The target is the Microcin-D immunity protein from Gammaproteobacteria.

Target sequence: MSKKLIDFARNFIASNIDADEFADPYIAMWKAERNARQLTIDGPDVDEASSSLFCLADSYNPDVRREEYELDDNALRTGVKATLEKFNLLHNV

Starting minibinder sequence: MSKVEEAIEKLKANSLPEIAEYIDEIIDLAEETYPDSDVINFYYELFEKHAKRYRENRERFASPEQTNILLSLAFKILRAIEEAQ

Co-folded model of the target and the binder:
């Protein structure tokens, strides 16, 4: 159920949880939905959004030795917010 | 320098809007090097999915976030190929 993934991302950008509390659980939930073949149920835009959020979470690295393409907390939060805005998912409909 | 190392250096040297020019090169390297890695197949499928959307409609999907996602996936594929060698 991709609504669960989107709501979890909304909690992150609302600052209810930090990036360490967001990234690994999001990855696990997304992979569970992928393995259950449930990622496409809510349509192609929600599928694209949740996949984009996975890629961002998967690129998060709290270590200061992170690679150029990897994200710190602020970059992850910015990217997640922008992704939700792009797909009109920032707020409940 | 191996083909993989060259591709990594090209991605580091170029701006995000240019990732479209490297999509086919990355796909070719992944297919050429090893078809049986679960890790690379996973990232390859994600890369193809996002690359398809980007190629189909650059105006709708050519955002900094989407371009960075493609770049990130490209690095994950290339690093995994490098490790498998």
């Amino acid at each position: 159920m991709s609504k669960k993934l989107i709501d979890f991302a909304r909690n992150f950008i609302a600052s209810n949880i930090d990036a360490d509390e967001f990234a690994d659980p999001y990855i696990a939930m997304w992979k569970a939905e992928r393995n259950a073949r449930q990622l496409t149920i809510d349509g192609p835009d929600v599928d694209e959004a949740s996949s984009s959020l996975f890629c961002l979470a998967d690129s998060y690295n709290p270590d200061v030795r992170r690679e150029e393409y990897e994200l710190d907390d602020n970059a992850l939060r910015t990217g997640v917010k922008a992704t939700l805005e792009k797909f009109n998912l920032l707020h409940n409909v | 320098m191996s083909k993989v190392e060259e591709a990594i250096e090209k991605l580091k040297a170029n701006s995000l809007p240019e990732i479209a020019e490297y999509i086919d090169e990355i796909i070719d390297l992944a297919e050429e090097t090893y078809p049986d890695s679960d890790v690379i197949n996973f990232y390859y499928e994600l890369f193809e999915k996002h690359a398809k959307r980007y190629r189909e409609n650059r105006e709708r999907f050519a955002s900094p976030e989407q371009t960075n996602i493609l770049l990130s996936l490209a690095f994950k594929i290339l690093r995994a190929i490098e490790e498998a060698q």

All structures and binding effects here are computed rather than measured, and may be mistaken.

## Design 1

Taken on its own, lysine in place of the binder's Arg53 is predicted to be binding-neutral. Both side chains, on helix 3, rest against target Glu48, but only arginine forms a salt bridge with it. That bridge seems dispensable here, and the starting design remains the baseline.

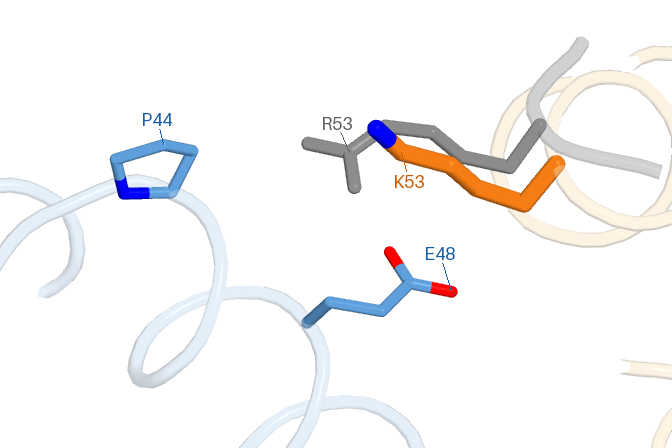
Lysine in place of Arg53 near target Pro44 and Glu48, with the old side chain gray, the new one orange and target residues blue. The close-ups each come from a single predicted structure, whose polar contacts are dashed; the text goes by what most predictions agree on, which may be fewer bonds.

## Design 2

Our model estimates that lysine in place of Glu45, on binder helix 3, does not change binding. The glutamate only grazes target Arg34 and the lysine makes no lasting contact, so the charge reversal probably has little to disrupt. The baseline stands.

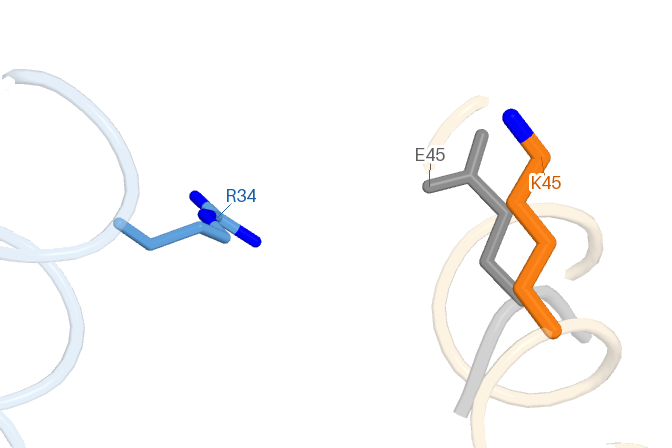
Lysine in place of Glu45, with target Arg34.

## Design 3

With threonine in place of Glu65 and tyrosine in place of Leu71, both on binder helix 4, the predicted hold on the target is neither firmer nor looser than the baseline's. Position 65 trades target Ala82 for Leu56 and Gly79. Position 71, previously without a steady partner, meets target Tyr69. The pair is not retained.

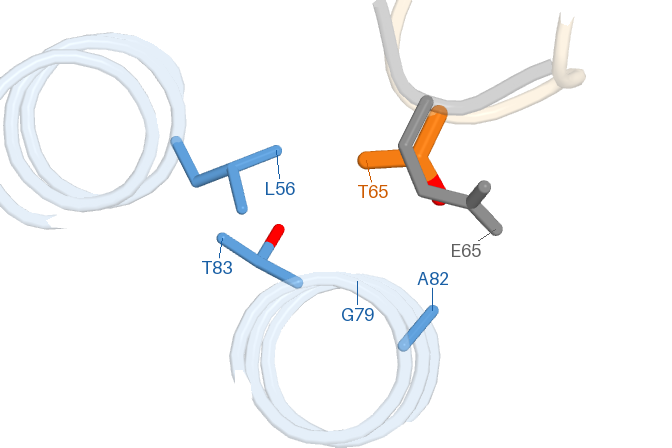
Threonine in place of Glu65, with target Leu56, Gly79, Ala82 and Thr83.

## Design 4

Arginine in place of His50, on binder helix 3, appears in the model to have no effect on binding. Histidine hydrogen-bonds to target Glu48 and Ser51. Arginine bonds to Ser51, Ser52 and the Glu48 backbone, and adds a salt bridge to Glu48. Binder Gln66 gains contacts, but binder Ser72 loses its bond to target Ser59, so the changes may cancel. His50 stays.

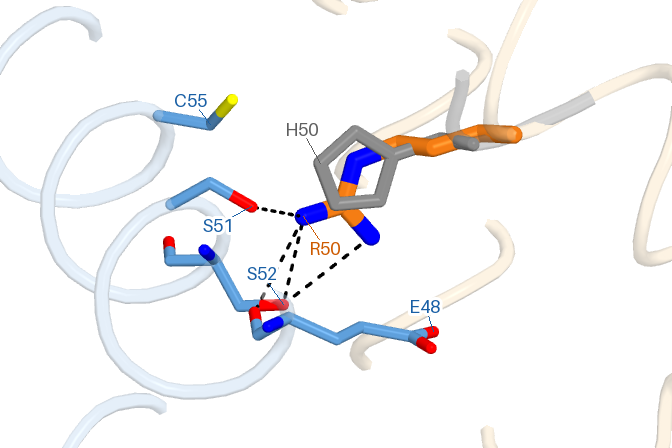
Arginine in place of His50, with target Glu48, Ser51, Ser52 and Cys55.

## Design 5

Serine in place of the binder's Glu65 is predicted to do essentially nothing to binding. The shorter side chain gives up packing against target Ala82 and finds no replacement, suggesting that this contact contributes little. The baseline is unchanged.

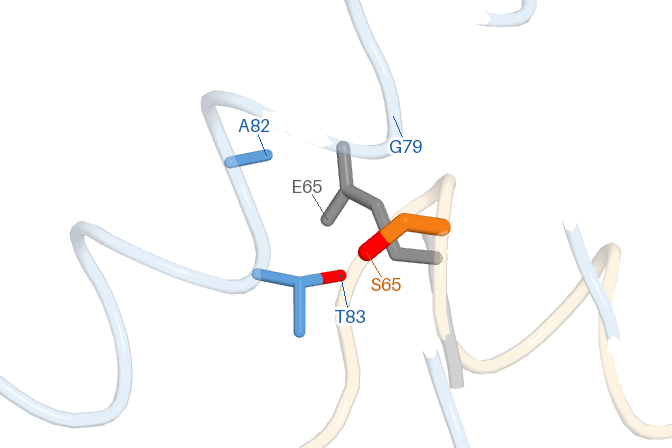
Serine in place of Glu65, with target Gly79, Ala82 and Thr83.

## Design 6

In this binder, arginine in place of Lys12 does not alter predicted binding. On helix 1, the lysine brushes target Glu68, whereas arginine forms a salt bridge with target Glu67. An exposed ion pair may gain little over interacting with water. Lys12 stays.

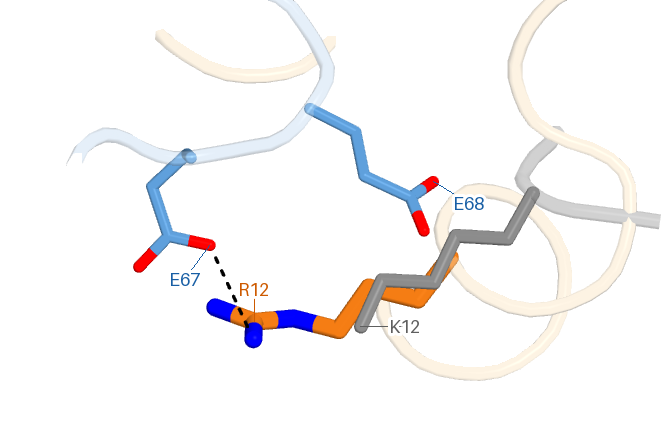
Arginine in place of Lys12, with target Glu67 and Glu68.

## Design 7

By itself, arginine in place of Lys76, on binder helix 4, is computed to be binding-neutral. It preserves the salt bridge and backbone hydrogen bond to target Asp58, losing only the packing against that residue. Either positive side chain seems to serve, and the baseline keeps lysine.

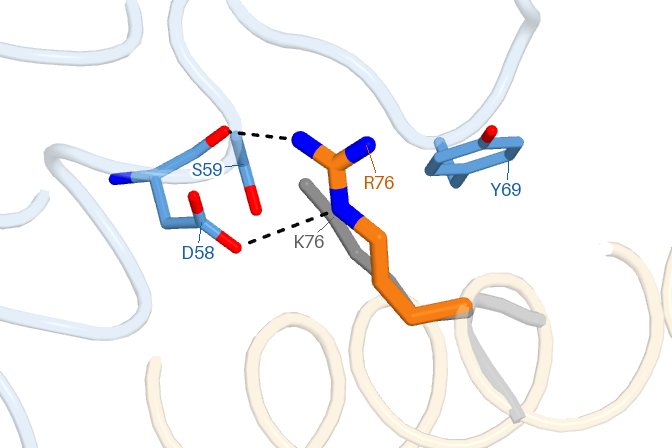
Arginine in place of Lys76, with target Asp58, Ser59 and Tyr69.

## Design 8

Our model estimates that aspartate in place of Gln66 and glutamine in place of Asn68, together on binder helix 4, boost binding. Gln66 only skims target Glu48, Ser52 and Lys86, whereas aspartate forms a salt bridge with Lys86. Asn68 scarcely reaches target Tyr69 and Leu71, whereas the longer glutamine hydrogen-bonds to the Tyr69 backbone and lies against Leu71.

Elsewhere, binder Arg53 gains a hydrogen bond to target Ser52 and binder Arg60 gains bonds to Lys86, while binder Leu46 and His50 lose some packing. Better charge pairing and reach plausibly help, but neither mutation can be credited alone. Both enter the baseline.

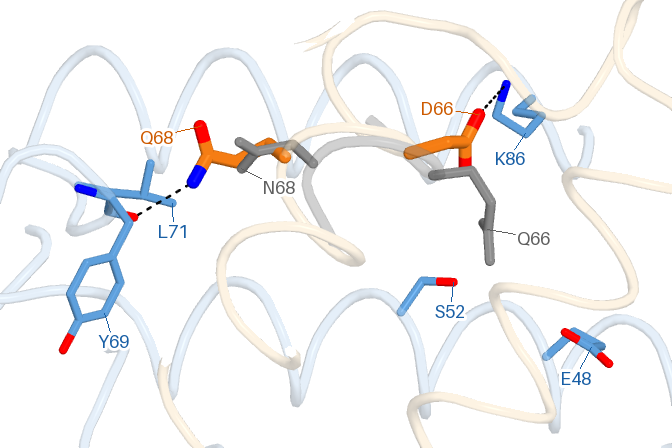
Aspartate in place of Gln66 and glutamine in place of Asn68, with target Glu48, Ser52, Tyr69, Leu71 and Lys86.

## Design 9

With alanine in place of binder Leu46 and isoleucine in place of binder Phe61, the predicted hold is far looser than the baseline's. Leu46, on helix 3, rests on target Phe54, and Phe61, in a loop, on target Lys86 and Phe87. Neither smaller replacement keeps a steady contact, and binder Arg53 and Arg60 lose hydrogen bonds. Lost hydrophobic packing is a likely cause, though each site's share is unknown. Both mutations are dropped.

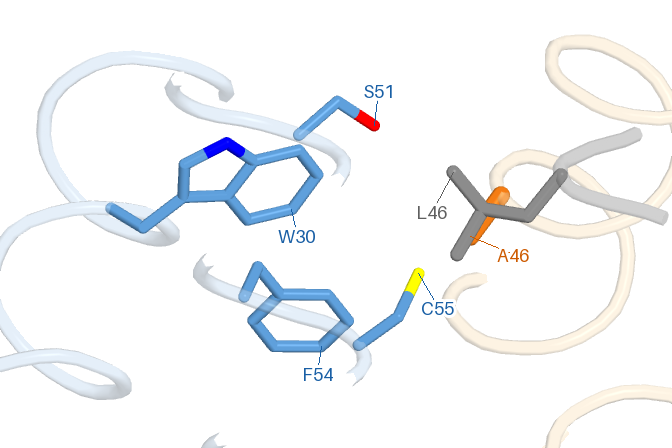
Alanine in place of Leu46, with target Trp30, Ser51, Phe54 and Cys55.

## Design 10

Asparagine in place of binder His50, with tyrosine in place of binder Arg53, appears in the model to impair binding. Asparagine loses histidine's hydrogen bond to target Ser51 and hardly engages Ser52. Tyrosine exchanges arginine's links to target Glu48 and Ser52 for a hydrogen bond to Asp45 and packing on Glu48 and Phe87. Binder Arg60 and Ser63 also lose bonds to target Lys86. New contacts elsewhere apparently cannot offset this thinner polar network, and the baseline stands.

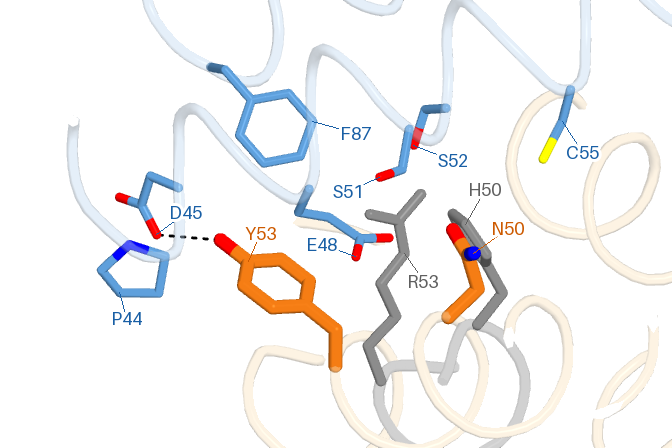
Asparagine in place of His50 and tyrosine in place of Arg53, with target residues including Asp45, Glu48, Ser51, Ser52 and Phe87.

## Design 11

The predicted effect of methionine in place of binder Phe61 and aspartate in place of binder Ser72 is to reduce binding greatly. Methionine fails to keep the ring's contacts with target Lys86 and Phe87, and binder Arg60 also leaves Lys86. On helix 4, aspartate forfeits serine's hydrogen bonds to target Ser59 and the Tyr69 backbone, and brings negative charge close to Asp58. Lost packing and repulsion could both contribute. Neither mutation is kept.

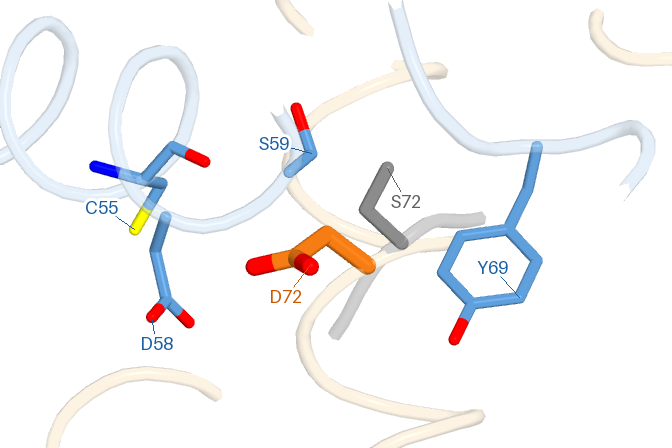
Aspartate in place of Ser72, with target Cys55, Asp58, Ser59 and Tyr69.

## Design 12

In this binder, arginine in place of His50 with threonine in place of Glu65 leaves predicted binding unaltered. Arg50 again links target Glu48, Ser51 and Ser52. Thr65 touches target Leu56 but gives up Ala82 and the salt bridge that Glu65 now makes with Lys86. Binder Arg53 and Arg60 also shed contacts, so gains and losses may balance. The baseline remains design 8.

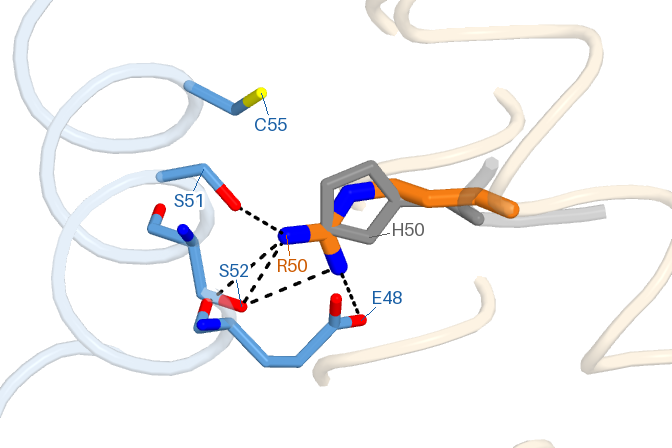
Arginine in place of His50, with target Glu48, Ser51, Ser52 and Cys55.

## Design 13

Taken on its own, phenylalanine in place of Thr67, on binder helix 4, is predicted to favor binding. Neither residue steadily touches the target, so the contacts do not explain the gain. The ring might stabilize the binder itself, but this is conjecture. Phe67 joins Asp66 and Gln68 in the baseline.

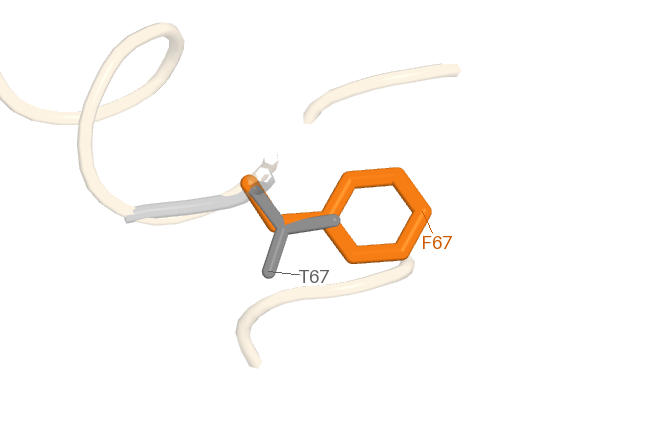
Phenylalanine in place of Thr67, with no target residue close enough to be drawn.

## Design 14

Our model estimates that threonine in place of binder Glu65 and tyrosine in place of binder Leu71, the pair from design 3, diminish binding on this baseline. Threonine trades target Ala82 and the Lys86 salt bridge for Leu56 and Gly79. Tyrosine merely repeats the contact that leucine now makes with target Tyr69, and binder Arg53 loses packing on target Glu48. The bridge may matter, but design 12 tolerated its loss, so the cause is uncertain. The pair is discarded.

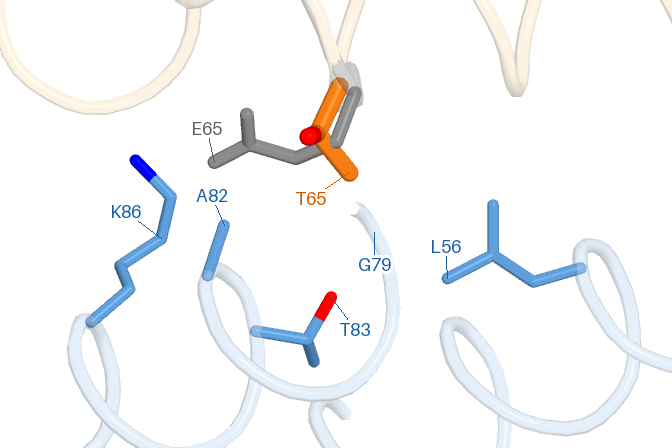
Threonine in place of Glu65, with target Leu56, Gly79, Ala82, Thr83 and Lys86.

## Design 15

Judged against the baseline, a binder with leucine in place of Ile69 has a far looser predicted hold. On helix 4, isoleucine fits against target Ser52, Cys55 and Leu56. Leucine misses Leu56, and binder Glu65 loses its salt bridge to target Lys86. Since the two residues are isomers, this site seems to select for shape as well as hydrophobicity. Ile69 stays.

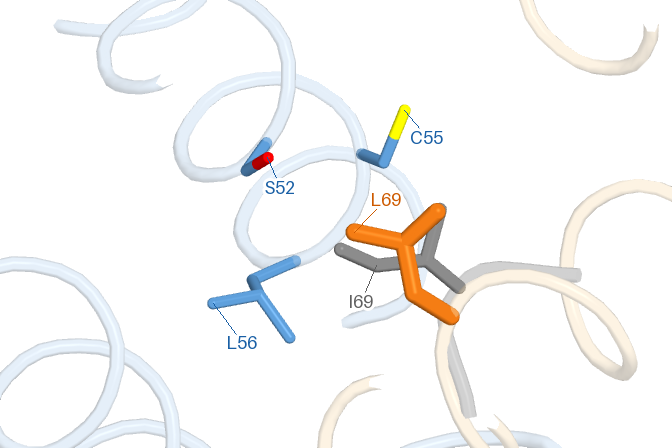
Leucine in place of Ile69, with target Ser52, Cys55 and Leu56.

## Design 16

Isoleucine in place of Leu73, on binder helix 4, appears in the model to impair binding severely. Both contact target Cys55. Binder Ser72 loses its bond to the target Tyr69 backbone, while binder Leu46 and Lys49 gain packing. These shifts hardly explain so large a drop, though isoleucine's branching near the backbone may fit the helix poorly. Leu73 stays.

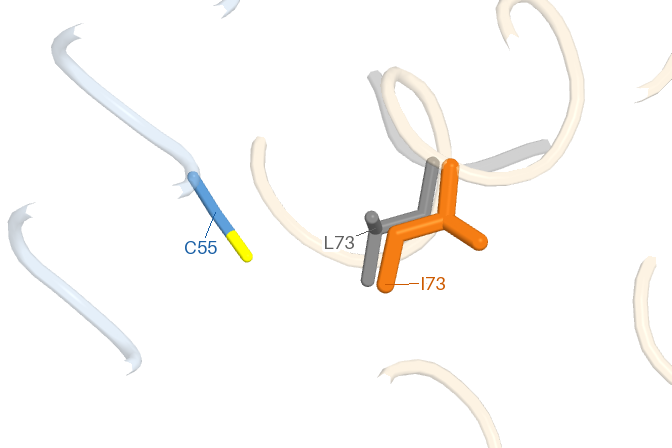
Isoleucine in place of Leu73, with target Cys55.

## Design 17

Tyrosine in place of binder His50 with leucine in place of binder Arg53 is expected to reduce binding sharply. Tyrosine swaps histidine's bond to target Ser51 for bonds to Ser52 and the Glu48 backbone. Leucine still touches Glu48 but cannot keep arginine's salt bridge or its bond to Ser52. Binder Arg60 now pairs with Glu48, losing its bonds to target Lys86 while sitting near that like charge, and binder Phe61 leaves Lys86. This disturbance of the loop may underlie the drop. The baseline stands.

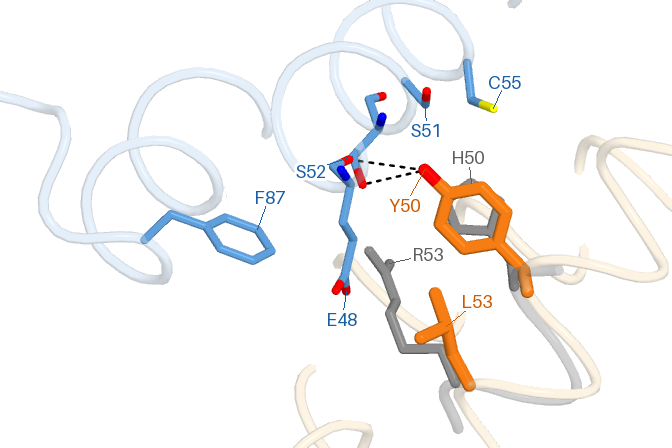
Tyrosine in place of His50 and leucine in place of Arg53, with target Glu48, Ser51, Ser52, Cys55 and Phe87.

## Design 18

In this binder, tyrosine in place of both His50 and Phe61 reduces predicted binding. Tyr50 again bonds to target Ser52 and the Glu48 backbone instead of Ser51. Tyr61 keeps target Lys86 but leaves Phe87 and hydrogen-bonds to Glu48. Binder Arg53, Glu65 and Ser72 each lose a polar contact, suggesting that the bulkier pair unsettles the surrounding fit. Neither is retained.

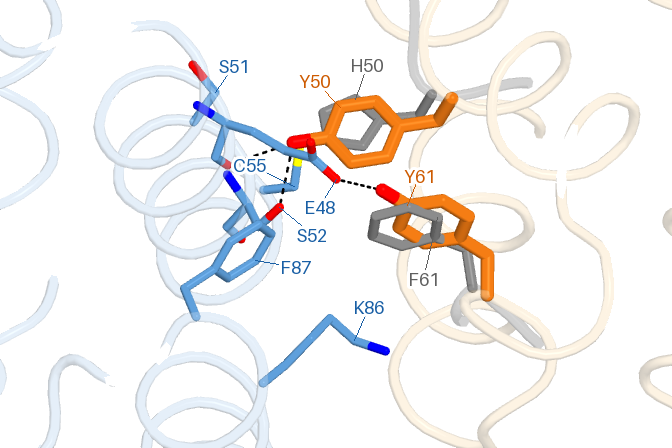
Tyrosine in place of His50 and of Phe61, with target Glu48, Ser51, Ser52, Cys55, Lys86 and Phe87.

## What the predictions favor

The best overall is design 13, carrying Asp66, Phe67 and Gln68. It is predicted to bind far better than the starting design, with a confidently modelled interface.

Final sequence: MSKVEEAIEKLKANSLPEIAEYIDEIIDLAEETYPDSDVINFYYELFEKHAKRYRENRERFASPEDFQILLSLAFKILRAIEEAQ

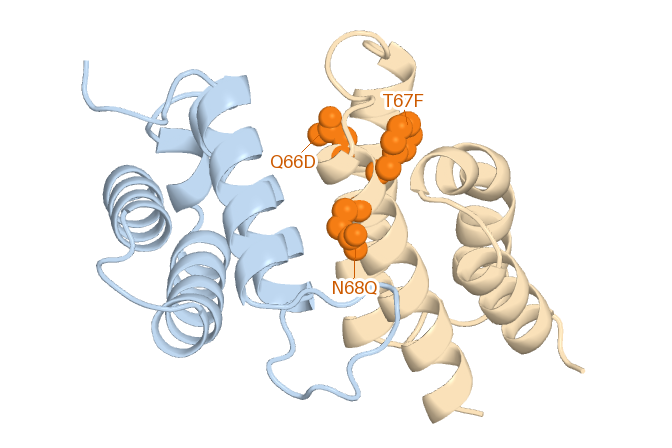
The final complex, with the target pale blue, the binder pale orange and side chains that differ from the start as orange spheres.

The predictions favor closely fitted hydrophobic side chains: binder Ile69 against target Ser52, Cys55 and Leu56, and binder Leu73 against Cys55. Even their isomers are costly. Binder Leu46 against target Phe54 and binder Phe61 against target Lys86 and Phe87 also look worth keeping, although they were changed only in pairs. Binder Phe42, never varied, covers target Trp30, Arg34 and Phe54.

Around this packing, the models favor binder Asp66 facing target Lys86 together with Gln68 reaching the target's Tyr69 backbone, and Phe67 for reasons unresolved. Histidine or arginine suits binder position 50 near target Ser51 and Ser52, and lysine or arginine suits positions 53 and 76, facing target Glu48 and Asp58. Small, neutral Ser72 supplies hydrogen bonds to target Ser59 and Tyr69.

An added salt bridge alone does not assure a predicted gain. The paired mutations caution against negative charge near target Asp58, replacing binder His50 and Arg53 together with uncharged residues, and disturbing the binder loop at target Lys86.